Designing a minibinder for a tRNA ligase C-terminal domain

The target is a Cytobacillus protein containing a His/Gly/Thr/Pro-type tRNA ligase C-terminal domain, and the sequence used may cover just one domain.

Target sequence: MIYSAITASNNIFTKNTYVDFYIIPLNTKKESLLLACYLRRKGYNVELELGNKKIGKALDKANKEKIRTVIIIGEDEVKNNQFKIKDMASGEERYEEFMFKS

The starting design is an 86-residue minibinder: SEEEEVNELIKRLRSILKEAKEKAENGEYTEEYFEKILELIVEIFEKAEKYESKKKELEEILDEIMEYFPNLADDIQYARYIFNEI

Structure prediction before any mutation:
């Protein structure tokens, strides 16, 4: 059996092209990894921004790929145990709580 | 010492992995272990940066985790990207 190794994100256990949450870390890649893991365990399809894109370019990518929901995590959000959710269609933003430690 | 601390973290990771494997072999739910496994992986990466033999030991454990728990593969590969740029 041949697994597709053409793209780093493709394996037989990644089963769809929808992205439920696109996470944009702002100097918070470790914390974003933990949140992504949590959301994946809840059944969501999560893409982490792996490059060092500035937020404007990451949001442009989200628009081009028609991703509905973006999560933004800066150092202030981590300190406050929260992350920002942005609905790309409405532009509405809100904060949700997450314990990044313990 | 810092190296002894890394050794203890690796022991904890192996212990949790053993428990998760036993539950998986019994057909039991194992996803409760995944957050703790990933937390330990990150902590070991951070503290083992200057201990090449410990980084190699961690990489062997990561390969074992991905074989046994392939649904952690994306999380593990992202951790490798952050710490090793592999």
């Amino acid at each position: 059996m041949i697994y597709s190794a053409i793209t780093a994100s493709n394996n037989i256990f990644t089963k769809n092209t929808y992205v439920d949450f696109y996470i944009i870390p702002l100097n918070t890649k470790k914390e974003s990894l933990l949140l992504a893991c949590y959301l994946r365990r809840k059944g969501y399809n999560v893409e982490l921004e792996l490059g060092n894109k500035k937020i404007g370019k990451a949001l442009d990518k989200a628009n081009k790929e028609k991703i509905r929901t973006v999560i933004i995590i800066g150092e202030d959000e981590v300190k406050n145990n929260q992350f920002k959710i942005k609905d790309m269609a409405s532009g509405e933003e809100r904060y949700e709580e997450f314990m990044f430690k313990s | 010492s810092e190296e002894e601390e890394v050794n203890e973290l690796i022991k904890r990771l192996r212990s949790i992995l053993k428990e998760a494997k036993e539950k998986a072999e019994n057909g039991e739910y194992t996803e409760e272990y995944f957050e703790k496994i990933l937390e330990l992986i990150v902590e070991i990466f951070e503290k083992a940066e200057k201990y090449e033999s410990k980084k190699k030991e961690l990489e062997e454990i990561l390969d074992e985790i991905m074989e046994y728990f392939p649904n952690l593969a994306d999380d593990i590969q992202y951790a490798r990207y952050i710490f090793n740029e592999i």

The site is mainly helical. Target residues K29, K30, R40 and R41 supply positive charge around L33, L34, A36, C37 and Y38, with L48 on a strand and L50 in a loop. The binder faces it with helices 2 and 4. All structures and outcomes here come from computation, not experiment. Substitutions always refer to the binder.

Design 1. Y78N is predicted to make the binder much stickier toward the target. On helix 4, the tyrosine lies against target L33, L48 and L50. Asparagine keeps those contacts and adds a hydrogen bond to target R40, suggesting that a compact polar group suits this spot between leucines and arginine. This becomes the running best.

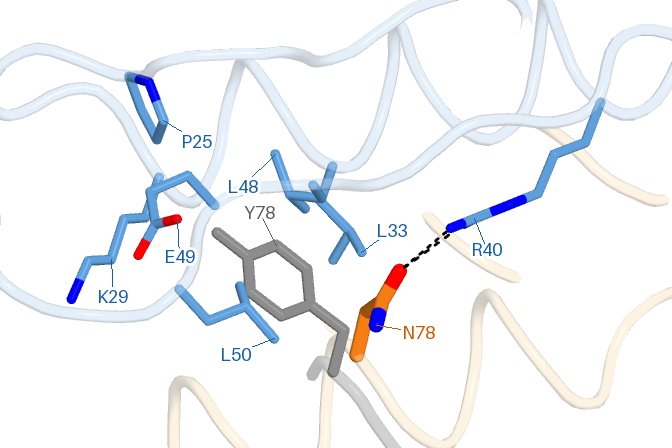
Y78N near target L33, R40, L48 and L50, with the old side chain gray, the new one orange and target residues blue. Only one of the repeated predictions is pictured each time, with dashes for its possible hydrogen bonds; a bond that most other predictions lack is treated as absent in the text.

Design 2. The E46F variant's affinity is estimated to be lower than that of the running best. On helix 2, glutamate forms a salt bridge with target K30. Phenylalanine still touches the lysine but cannot pair with its charge, the likely cost. E46 stays.

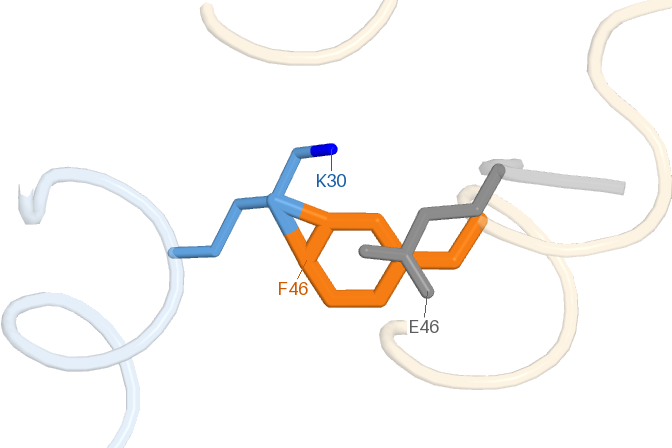
E46F beside target K30.

Design 3. E35M/N78Y/Y81K produces much looser predicted binding. Binder E35 only grazes the target, whereas methionine rests against target L34, C37 and Y38. Position 81 still meets target L50, but Y78 lacks the hydrogen bond to target R40. The reversal at 78 is a plausible cause, though not isolated here. None is kept.

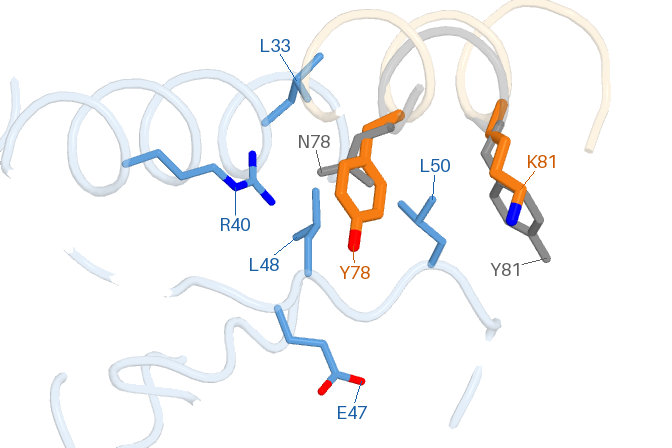
N78Y and Y81K with target L33, R40, L48 and L50.

Design 4. With F34A/E85K in place, the binder is expected to bind better. Alanine on helix 2 still touches target R41, and binder E31 gains a salt bridge to that arginine, perhaps because the ring is out of the way. Loop residue 85 gives up its salt bridge to target K29 and has no lasting contact. The substitutions are not tested separately, and both join the running best.

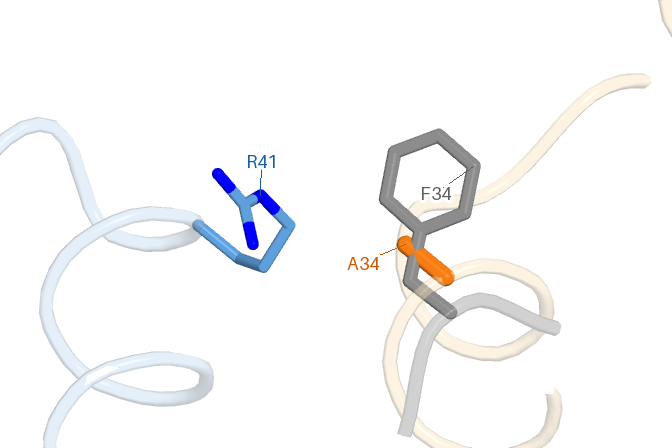
F34A beside target R41.

Design 5. For E43K/E46F/Y81K, the prediction is a large loss of affinity. K43, at a previously unengaged position, merely brushes target L34. F46 touches target K30 and E31 without the salt bridge, and K81 leaves target L50. The binder shifts, and its own E31 loses target R41. Removing acids near a basic site may contribute. The design is dropped.

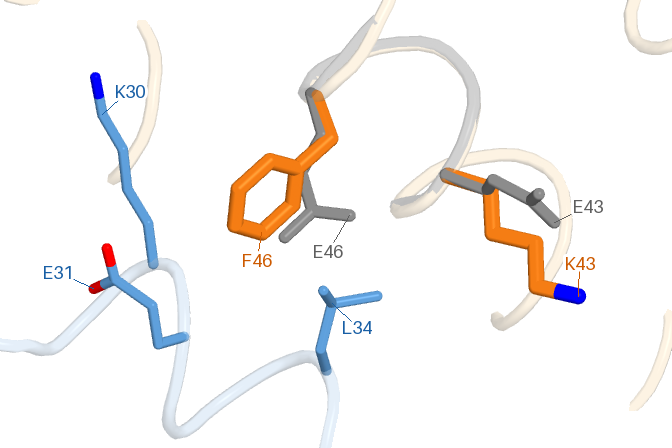
E46F and E43K near target K30, E31 and L34, with the old binder overlaid on the new pose.

Design 6. Applied to the running best, E31K/D75Y/Y81L strongly disfavors binding in the model. No reliable placement emerges, so new contacts cannot be read. Previously, binder E31 paired with target R41, D75 on helix 4 with R40 and R41, and Y81 touched target L50. Stripping the arginines of these acidic partners is a likely cause. Nothing carries forward.

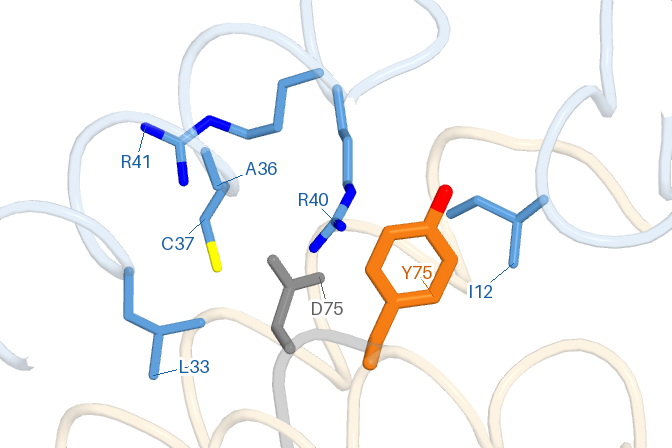
D75Y with target C37, R40 and R41.

Design 7. A34R renders the modelled binder far less sticky. The arginine adds contact with target C37 and gives target R41 a like-charged neighbor. R41 gains a salt bridge to binder E35 but loses those to E31 and D75, along with a backbone hydrogen bond involving binder N71. Bulk and positive charge probably disrupt this network. A34 stays.

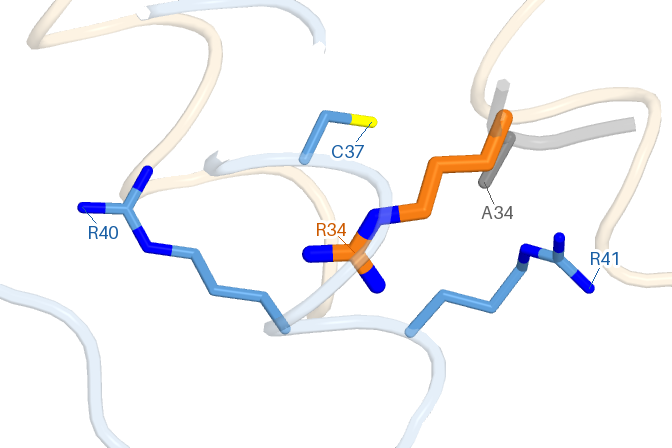
A34R with target C37, R40 and R41.

Design 8. Affinity for E31Y/A34D/Y81F is estimated to fall below the running best. The salt bridge to target R41 passes from binder position 31 to D34, while Y31 still touches the arginine and F81 keeps target L50. These similar contacts do not explain the decline. The design is set aside.

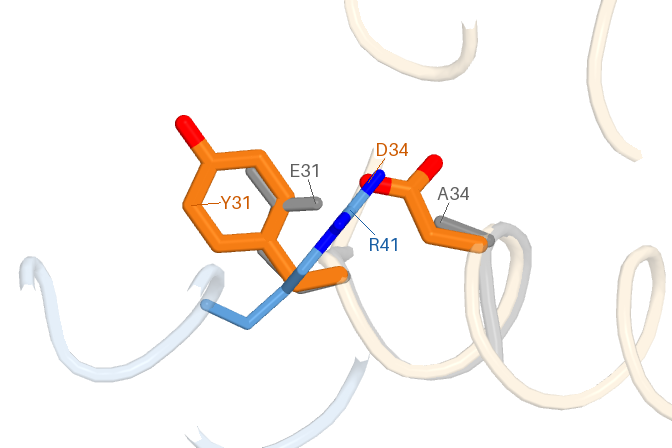
A34D and E31Y beside target R41, with the old binder overlaid on the new pose.

Design 9. L38A/E39R gives looser computed binding. On helix 2, leucine reaches target L33 and C37, but alanine reaches only C37. R39 settles against target L34, which glutamate only skimmed, and binder V42 moves from target K30 to L34. Reduced hydrophobic coverage or added positive charge could be responsible. Neither substitution is kept.

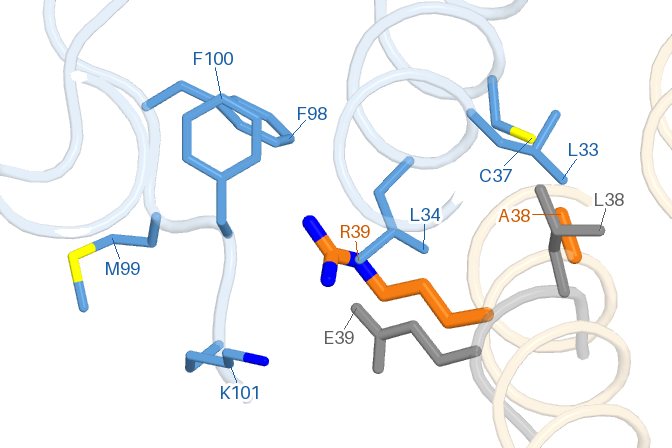
E39R and L38A with target L33, L34, C37 and K101.

Design 10. With V42I, the binder is expected to bind about as well as the running best. The larger side chain on helix 2 keeps target K30 and reaches L33, while binder L38 loses L33. One hydrophobic contact seems simply to replace another. V42 stays.

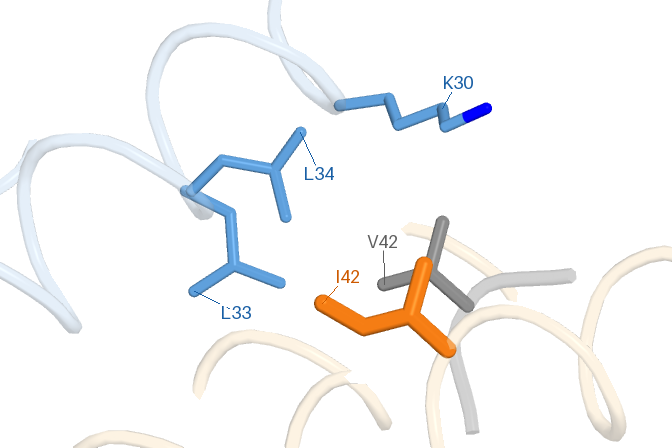
V42I with target K30, L33 and L34.

Design 11. E31D/Y81K/I82V brings a predicted gain of affinity. D31 touches target R41 without the earlier salt bridge. On helix 4, K81 keeps target L50, presumably through its aliphatic stem, and V82 keeps target K29, L33 and L50. Binder V42 picks up L33 as L38 and N78 release it. The contacts do not explain the gain or single out a substitution. Together they form the new running best.

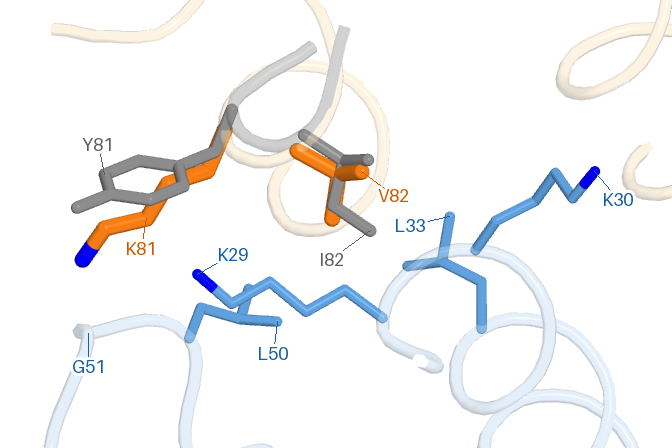
I82V and Y81K with target K29, K30, L33 and L50.

Design 12. E46F/V82I is computed to disfavor binding strongly, and the binder cannot be placed with confidence. The design removes the acid paired with target K30 and enlarges the side chain facing target K29, L33 and L50. Earlier designs accommodate I82, making position 46 the likelier cause. Both are discarded.

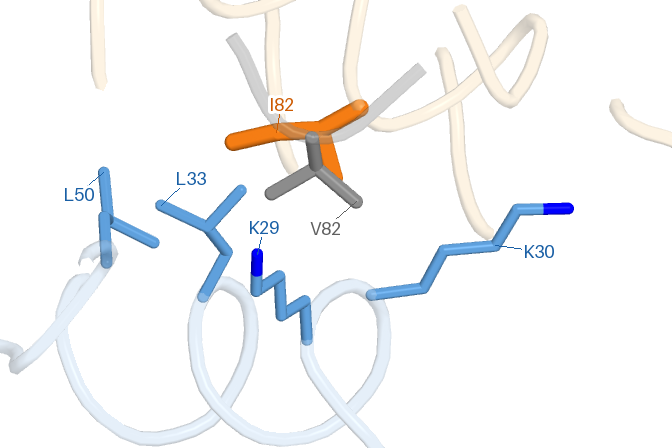
V82I with target K29, K30, L33 and L50.

Design 13. E35M/E46F/N78Y leaves the binder about as sticky as the running best in the prediction. M35 makes firmer contact with target Y38, F46 touches K30 without a salt bridge, and Y78 trades L50 and the R40 hydrogen bond for contact with A36, C37 and R40. Binder D31 now pairs with target R41, while binder E39 and E43 reach target L34 and K30. This rearrangement may offset the losses. The running best is unchanged.

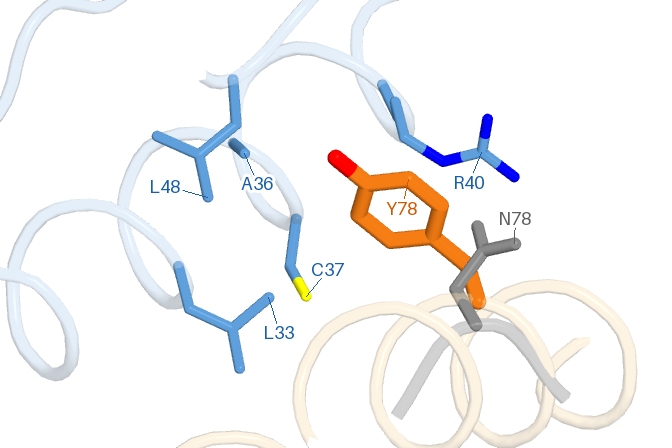
N78Y with target L33, A36, C37 and R40, with the old binder overlaid on the new pose.

Design 14. The estimated affinity of L38I/E39D/E46I is far below the running best. I38 keeps target C37, but D39 loses glutamate's faint contacts and I46 abandons target K30. Binder A34 and V42 also disengage. Much of helix 2 seems to loosen, possibly through loss of the K30 salt bridge. None is retained.

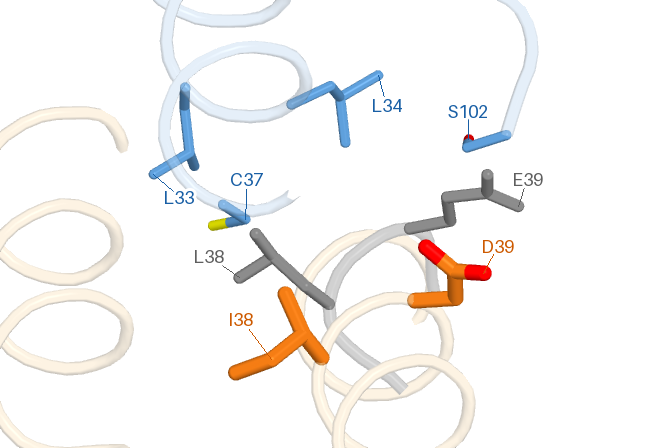
L38I and E39D with target L33, L34, C37 and S102.

Design 15. E46F alone, on the current running best, produces much looser predicted binding, with no dependable bound arrangement. Replacing the acid paired with target K30 is therefore enough to give an outcome like design 12, and the tie in design 13 apparently depends on the accompanying substitutions. E46 stays.

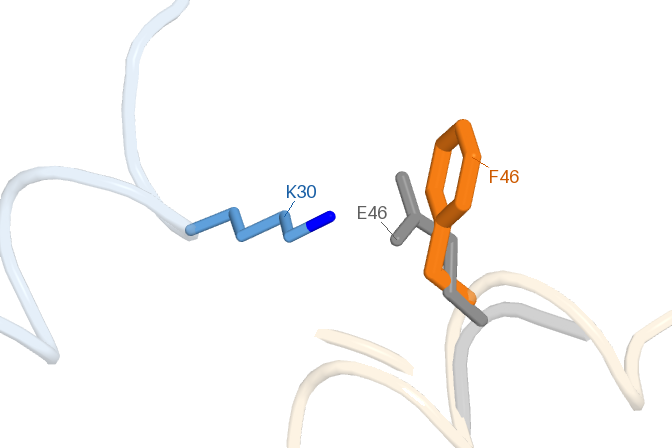
E46F next to target K30.

Design 16. With N78Y, the binder is expected to bind much worse. Tyrosine keeps target L50, adds L33 and L48, and also hydrogen-bonds to R40, so that bond alone cannot explain asparagine's advantage. Binder A34 loses target R41 and binder F83 loses target K30, suggesting that the ring disturbs the wider fit. N78 stays.

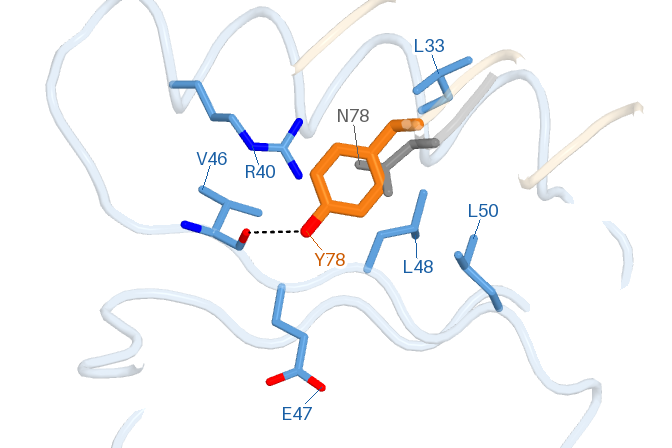
N78Y with target L33, R40, L48 and L50.

The overall best is design 11, carrying E31D/F34A/Y78N/Y81K/I82V/E85K. Its modelled interface is confident, and its predicted binding is far better than at the start.

Final sequence: SEEEEVNELIKRLRSILKEAKEKAENGEYTDEYAEKILELIVEIFEKAEKYESKKKELEEILDEIMEYFPNLADDIQNARKVFNKI

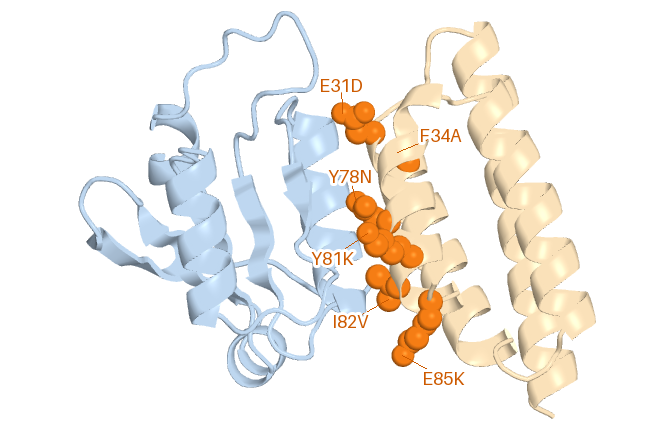
The final complex, with the target pale blue, the binder pale orange and side chains that differ from the start as orange spheres.

The predictions favor acids facing this target's basic residues: binder E46 against target K30, and binder D75 against target R40 and R41, although D75 is changed only alongside other positions. They favor compact, polar asparagine at binder 78, between target R40 and L50, and are consistent with a small side chain at binder 34, beside R41. Binder D31, N71 and D74 complete the contacts around the arginines.

Hydrophobic binder residues cover the rest: L38 on target C37, valine or isoleucine at 42 on K30 and L33, V82 on K29, L33 and L50, and F83 on K30. Lysine at binder 81 is tolerated against target L50 in the final combination. The predictions argue against arginine at binder 34 and, in most backgrounds, hydrophobic replacements at 46 or tyrosine at 78. Extra local contact is not favored when it unsettles the rest of the interface.